# Reading a nanobody interface on an HMA domain, mutation by mutation

A lone tryptophan lies in a strand of the target, an HMA domain-containing protein from Bacteroidota. Around it, small hydrophobic side chains mix with asparagines and acidic residues, and this is the surface our nanobody faces.

Target sequence: METLKFKTNIKCGGCVAAVTPFLNGDEHVENWAVDLESADRVLKVETSHSPQEIQELIKKAGYVAEKIA

Starting nanobody: QVQLQESGGGLVQAGGSLRLSCAASERLDSILRMGWFRQAPGREREFLAQITIKFDITYYAESVKDRTTISRDNAKNTVYLEMNNLNADDTGIYFCAALDRSYKDSREPYQYWGQGTQVTVSS

Predicted starting complex, target first:
């Protein structure tokens, strides 16, 4: 179980609500939050998924996530 | 089974400030997020602020974000709401809400709710 960080285009509270069912519904996502005050809209996620699996989950919700190097 | 106890409500003068506390019956590190809501008579419950405990990430309803702060104290298992520059429209019952780590399978953003504390703003 690791904490992963991603740059995203999740810009507002409504955008967070749109990704919520995808993240809350995933058994391997223990915790998550989007820092709406950061310039990059950083998503932090506590998960056993790979970064690619999180990126695909966010894409299904209609947004984009890029792993922070 | 998280129990939430709000405190700090009461009568406040217009232009003044409030500081509400929400004490949790469990350690905050077992709680994913906590939020504050309010409800004026005859209106629907309104979201005010949320904090994600582990990540210390906050966000606020746009209507109040310029005068509102959510914070926490892990040692006291307590989350706070501060709001400045109060007016009569801020009158209502203020509720604390939480989602703990063990109850993640719900579509509801929060599972546990406090009883609420009344805030009344007078001029």
């Amino acid at each position: 179980m690791e904490t992963l960080k991603f740059k995203t285009n999740i810009k507002c509270g409504g955008c967070v609500a749109a990704v919520t069912p995808f993240l809350n519904g995933d058994e391997h996502v223990e915790n998550w939050a989007v820092d709406l005050e950061s310039a990059d809209r950083v998503l932090k996620v506590e998960t056993s998924h790979s970064p690619q699996e999180i990126q695909e989950l966010i894409k299904k919700a209609g947004y984009v996530a890029e792993k922070i190097a | 089974q998280v129990q939430l106890q709000e405190s700090g409500g009461g009568l406040v003068q217009a232009g003044g400030s409030l500081r509400l506390s929400c004490a949790a019956s469990e350690r905050l590190d077992s709680i994913l997020r906590m939020g504050w809501f309010r409800q004026a008579p005859g209106r629907e419950r309104e979201f005010l602020a949320q904090i994600t405990i582990k990540f210390d990430i906050t966000y606020y309803a746009e209507s109040v974000k310029d005068r509102t702060t959510i914070s926490r104290d892990n040692a006291k298992n307590t989350v706070y709401l501060e709001m400045n520059n109060l007016n009569a429209d801020d009158t209502g019952i203020y509720f604390c809400a939480a989602l703990d780590r063990s109850y993640k399978d719900s579509r509801e953003p929060y599972q546990y709710w406090g009883q609420g504390t009344q805030v009344t703003v007078s001029s």

Numbering runs sequentially along each chain, not by an antibody scheme. Each design mutates the current lead, initially the starting nanobody, and is compared with it. However believable they look, all structures and binding effects here are computed, not measured.

## Design 1: I57H

The binder's I57, in CDR2, rests against the target's A33, V34 and D35. With histidine there, the nanobody is far less likely to bind, by the model. No reliable pose emerges, perhaps because a polar ring fits poorly where a branched hydrocarbon lay along the strand.

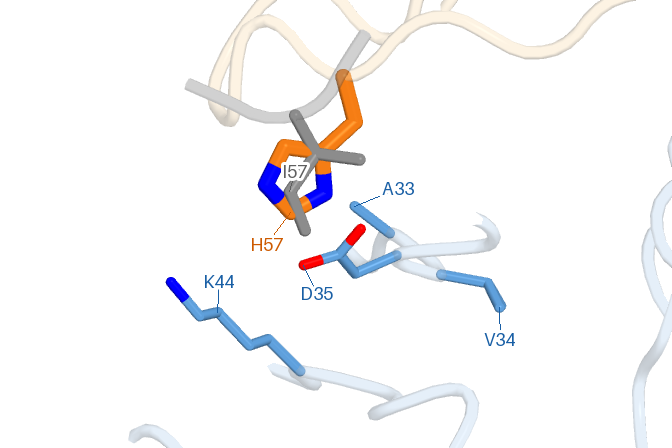
I57H near the target's A33, V34, D35 and K44, with the old side chain gray, the new one orange and target residues blue. Here and below, any dashes link polar atoms that lie close in one sampled model; a bond that most other predictions lack is treated as absent in the text.

## Design 2: R101V

In CDR3, the binder's R101 forms a salt bridge with the target's E46. The valine variant scores below the current lead, and the model cannot place it with confidence. Valine has neither arginine's charge nor its reach, a likely handicap on this acidic surface.

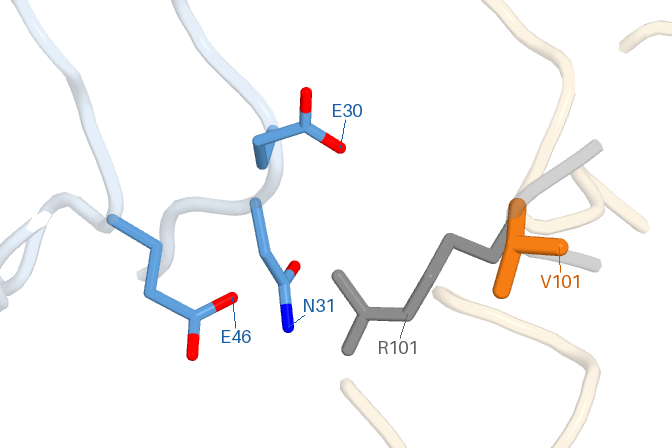
R101V with the target's E30, N31 and E46.

## Design 3: F55S

The binder's F55, in CDR2, nestles among the target's T3, N31, W32, K44 and V45. The predicted effect of serine is strongly negative. The pose becomes uncertain, plausibly because a small hydroxyl side chain cannot cover the patch that the aromatic ring spans.

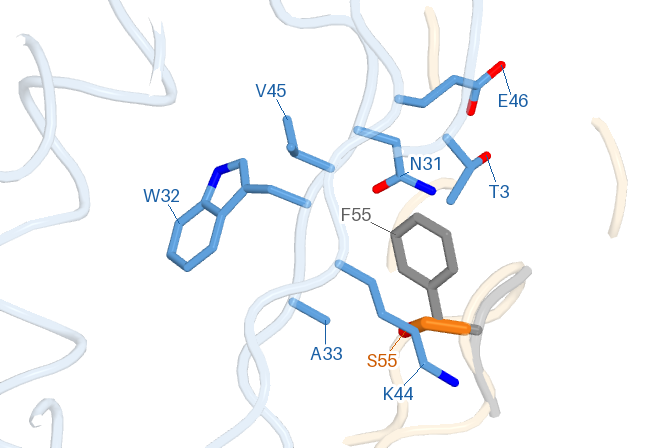
F55S laid onto the earlier pose, among the target's T3, N31, W32, K44 and V45.

## Design 4: L32P and R101N

The binder's L32, in CDR1, touches the target's N31, while R101 pairs with the target's E46. This double mutant is less likely to bind, by the model, and has no dependable pose. Asparagine gives up the charge and proline may distort CDR1, but their contributions cannot be separated.

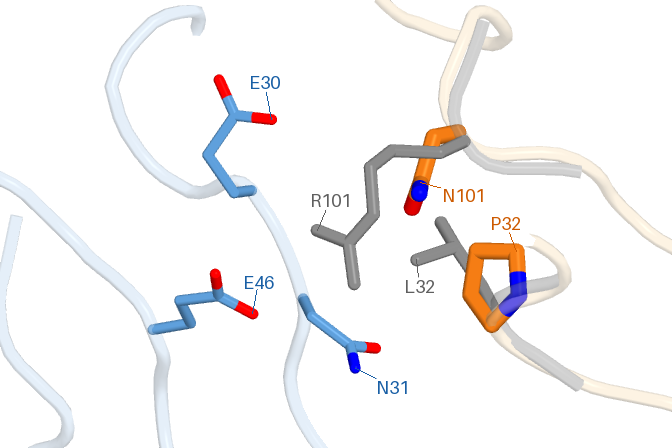
L32P and R101N laid onto the earlier pose, near the target's E30, N31 and E46.

## Design 5: K104Y

The binder's K104, in CDR3, hydrogen bonds to the backbone of the target's D26 and V29 and leans on V29 and E30. Tyrosine scores above it, and this design becomes the current lead.

The new ring only grazes the target's P21, but the whole pose moves. The binder's L32 gains the target's W32, K54 gains N31, and Y59 gains E37. Meanwhile the binder's F55 leaves the target's V45, and I57 leaves A33 and V34. The benefit may come from this reseating more than from the ring's own contact.

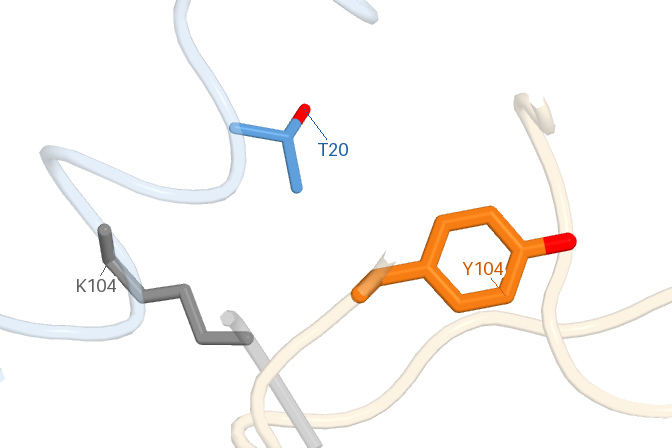
K104Y near the target's T20, with the old binder laid onto the new pose.

## Design 6: Y59H

In CDR2, the binder's Y59 lies against the target's L36 and E37. The predicted effect of histidine is positive, making this the current lead.

H59 keeps the contact with the target's L36 and hydrogen bonds to E37. A smaller ring bearing a hydrogen-bond donor seems well suited to a leucine beside a carboxylate. Elsewhere, the binder's Y104 gains a hydrogen bond to the backbone of the target's N24.

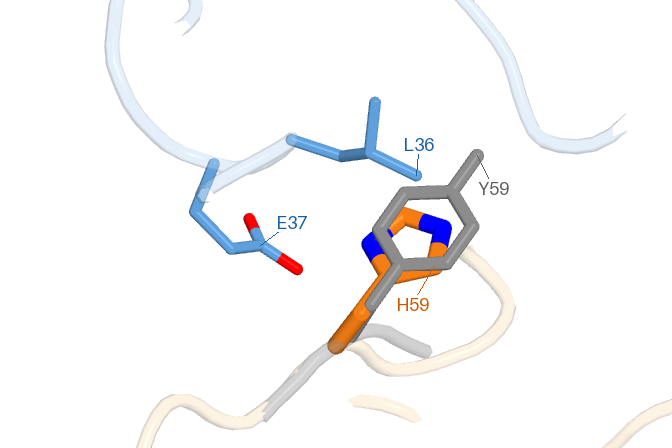
Y59H beside the target's L36 and E37.

## Design 7: Y104M and D105Q

The binder's Y104 now covers the target's P21, N24 and G25 and bonds to the N24 backbone. Its CDR3 neighbor D105 just brushes the target's A17. Mutating both scores far below the current lead.

M104 retains only the target's N24, and Q105 skims N24 and G25. The pose shifts: the binder's I57 regains the target's A33 and V34, but L32 loses W32, K54 loses N31 and F55 loses A33. This design alone cannot tell us which mutation is responsible.

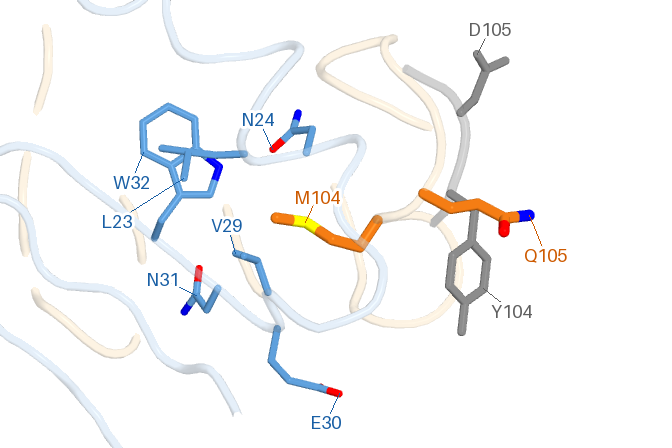
Y104M and D105Q near the target's N24, V29 and E30, with the old binder laid onto the new pose.

## Design 8: L99V and Y104H

The binder's L99, in CDR3, lightly touches the target's T20, and Y104 sits over P21, N24 and G25. By the model, the pair of mutations makes binding much less likely.

V99 has no lasting contact, while H104 moves to the target's E27 and bonds to the V29 backbone. The nanobody shifts, with the same gains and losses as in design 7, plus a bond from its H59 to the target's V34 backbone. Leaving the P21 patch may be costly, though either mutation could drive the move.

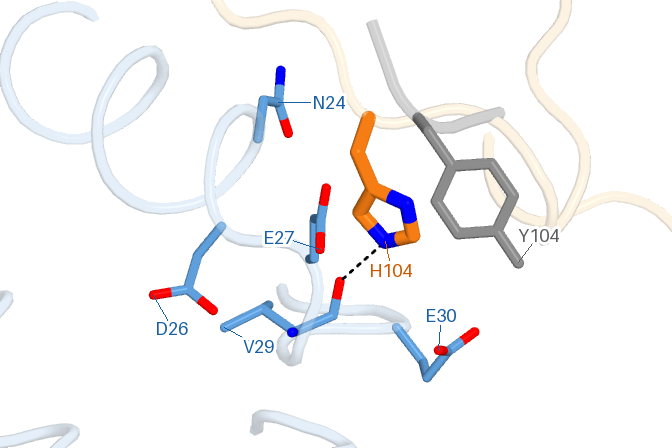
Y104H near the target's N24, E27 and V29, with the old binder laid onto the new pose.

## Design 9: D105Q

Here the only change is at the binder's D105, which is in marginal contact with the target's A17. The predicted effect is large and negative.

Q105 makes no steady contact, and its neighbors suffer. The binder's R101 and Y104 lose hydrogen bonds to the target's N24, and S106 comes off P21. Aspartate may help hold CDR3 in shape, and its loss could be enough to explain design 7.

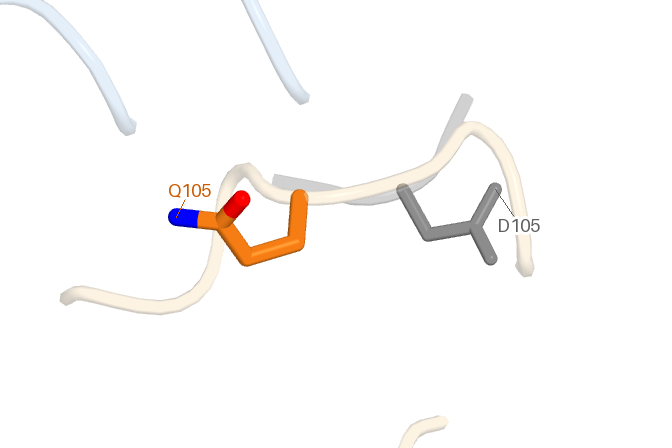
D105Q, with the old binder laid onto the new pose and no target residue close enough to draw.

## Design 10: P109L

The binder's P109, in CDR3, has no stable contact with the target. The leucine variant scores far below the current lead and cannot be placed reliably. Contacts do not explain this, although proline's rigid backbone may support the loop.

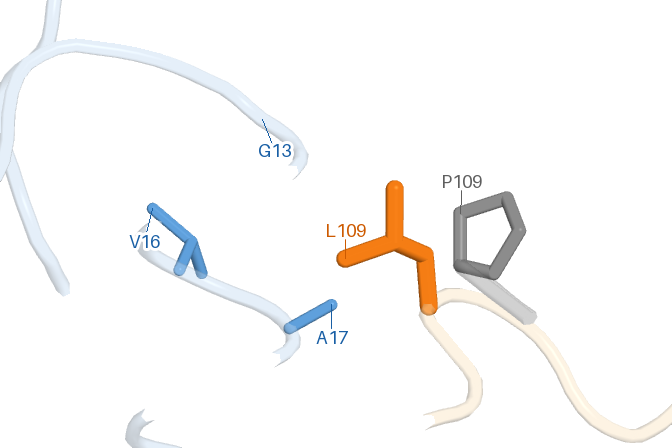
P109L laid onto the earlier pose, near the target's G13, V16 and A17.

## Design 11: L32V and S106T

The binder's L32 sits against the target's N31 and W32, and S106, in CDR3, against P21. With both mutated, the nanobody is much less likely to bind, by the model.

T106 still meets the target's P21, but V32 only grazes E30 and N31. In the shifted pose, the binder's K54 trades packing on the target's N31 for E46, I57 trades K44 for A33 and V34, and H59 loses its bond to E37. Valine may be too short to reach the tryptophan, though threonine could share the blame.

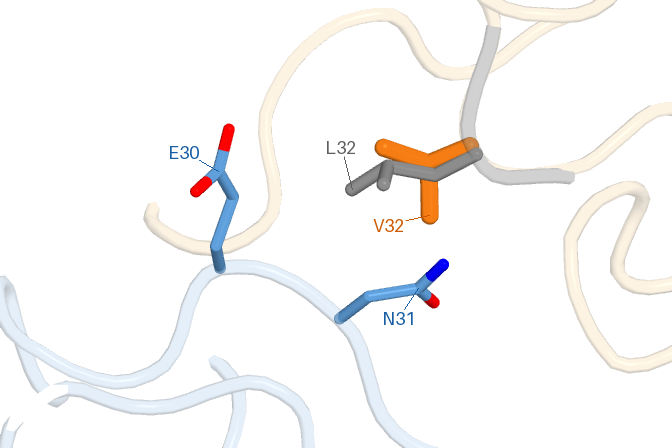
L32V near the target's E30 and N31, with the old binder laid onto the new pose.

## Design 12: F55M and R101F

The binder's F55 contacts the target's T3, N31, W32, A33 and K44. R101 by now lies against the target's N24, bonding to it and to the backbone of N24, D26, V29 and E30. The predicted effect of replacing both is strongly negative.

No trustworthy pose remains. Methionine lacks the flat ring and phenylalanine cannot donate arginine's hydrogen bonds, so either loss could matter.

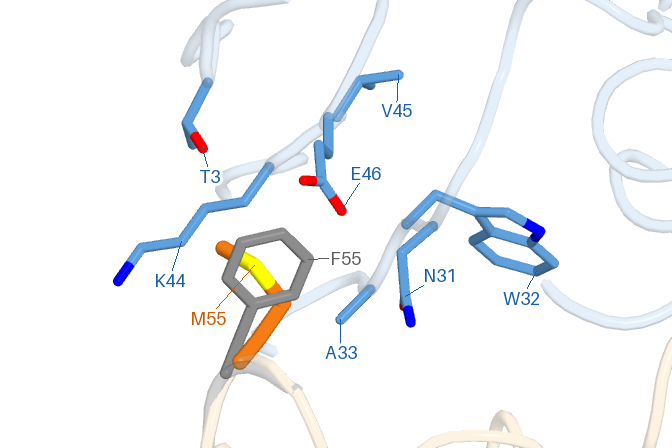
F55M laid onto the earlier pose, among the target's T3, N31, W32, A33 and K44.

## Design 13: K54R and Y103Q

In CDR2, the binder's K54 touches the target's N31 and forms a salt bridge with E46. In CDR3, Y103 uses its backbone to bond to the target's N24. The double mutant scores below the current lead.

Both new residues keep those contacts, but the binder's Y104 loses its bond to the target's N24 backbone. That hints at a disturbed CDR3, without clearly explaining the drop.

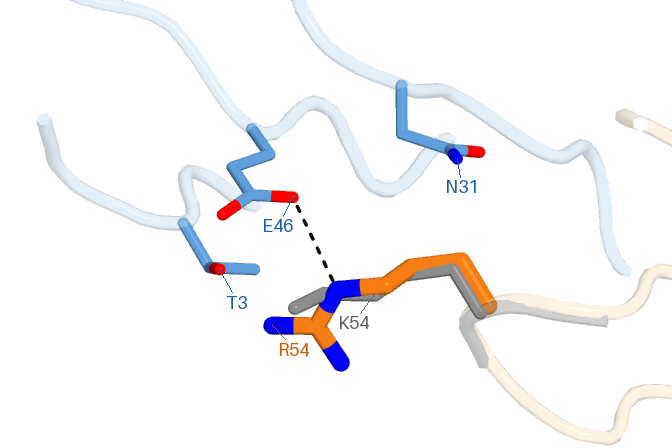
K54R with the target's T3, N31 and E46.

## Design 14: I57V and Y104M

The binder's I57 now touches the target's D35 and K44, while Y104 covers P21, N24 and G25 and bonds to the N24 backbone. This combination is more likely to bind, by the model, and becomes the current lead.

V57 rests on the target's A33 and D35, staying branched and nonpolar where design 1 brought a polar ring. M104 covers the same patch as tyrosine without the hydrogen bond, suggesting that packing can suffice here. Neither mutation can take sole credit, but methionine is evidently acceptable in this setting, with the binder's D105 intact.

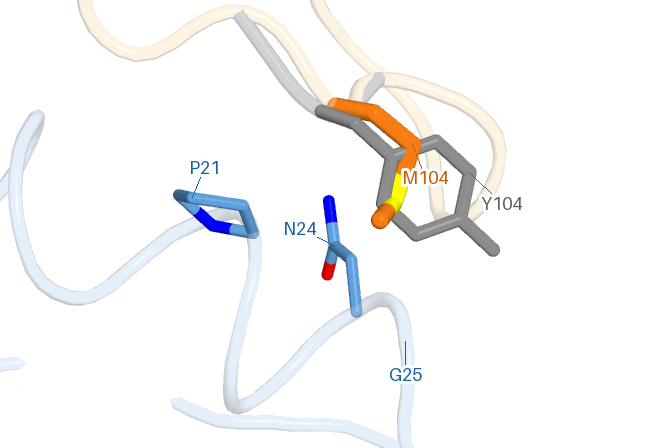
Y104M against the target's P21, N24 and G25.

## Design 15: Q50R and F55G

The binder's Q50, in CDR2, just reaches the target's L36, and F55 occupies its patch around the target's W32. The variant scores far below the current lead, with no convincing pose. Removing the ring altogether is a likely cause, as with serine in design 3, though the bulky arginine may contribute.

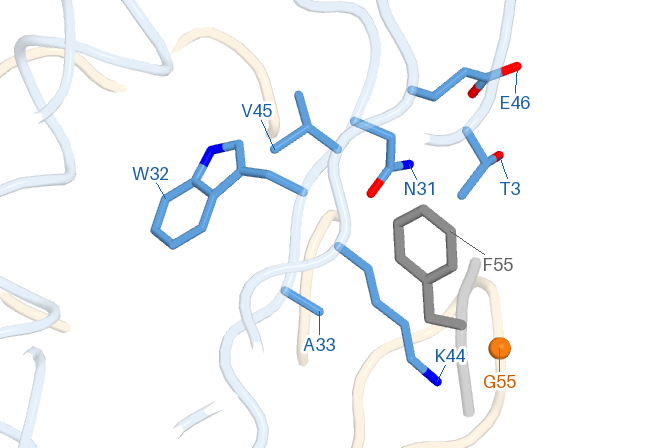
F55G laid onto the earlier pose, among the target's T3, N31, W32, A33 and K44.

## Design 16: D105Q

The binder's D105, now beside M104, still only brushes the target's A17. Glutamine's predicted effect is again large and negative.

Q105 skims the target's N24 and E27 as the pose moves. The binder's R33 gains a bond to the target's W32 backbone, and R101 a salt bridge with E30. However, the binder's L32 loses the target's W32, K54 loses N31, and H59 loses its bond to E37. This again suggests that aspartate helps position the loop.

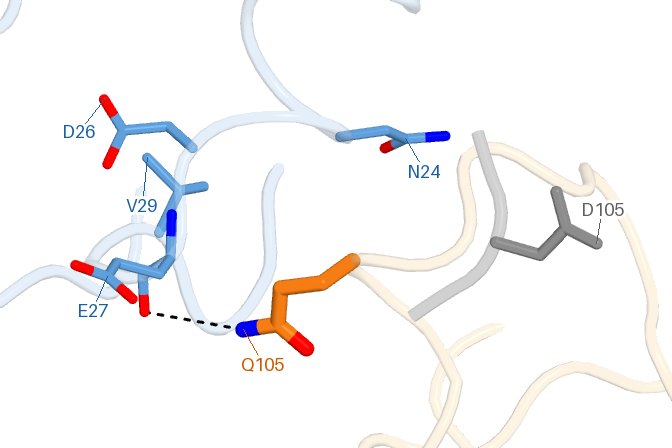
D105Q near the target's N24, D26, E27 and V29, with the old binder laid onto the new pose.

## What this target wants

Design 14 is the best overall, carrying I57V, Y59H and K104M, the last by way of tyrosine. It scores far above the starting nanobody, and its interface is predicted with confidence.

Final nanobody: QVQLQESGGGLVQAGGSLRLSCAASERLDSILRMGWFRQAPGREREFLAQITIKFDVTHYAESVKDRTTISRDNAKNTVYLEMNNLNADDTGIYFCAALDRSYMDSREPYQYWGQGTQVTVSS

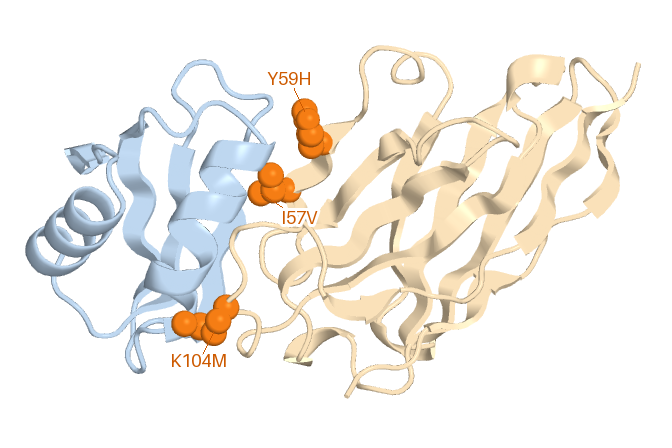
The final complex, with the target pale blue, the binder pale orange and side chains that differ from the start as orange spheres.

Along the target's strands, the predictions favor an aromatic ring at binder position 55, spanning T3, N31, W32, A33 and K44. Beside it, the binder's L32 reaches the target's W32, and K54 pairs with E46. Binder position 57 suits a branched nonpolar side chain near the target's A33 and D35. Histidine at binder position 59 both packs against the target's L36 and bonds to E37, which the framework's Y60 backbone and K65 also engage.

On the helical side, the target's N24 is a hub, bonding to the backbone of the binder's D100 and Y103. The predictions favor arginine at binder position 101, donating hydrogen bonds to the target's backbone at N24, D26, V29 and E30. Methionine or tyrosine at binder position 104 covers the target's P21, N24 and G25, with the binder's S106 also on P21.

The modelled results argue against stripping the ring from the binder's F55, removing R101's charge or placing histidine at 57. They also favor keeping the binder's D105 and P109, which hardly meet the target but may hold CDR3 in the shape it needs.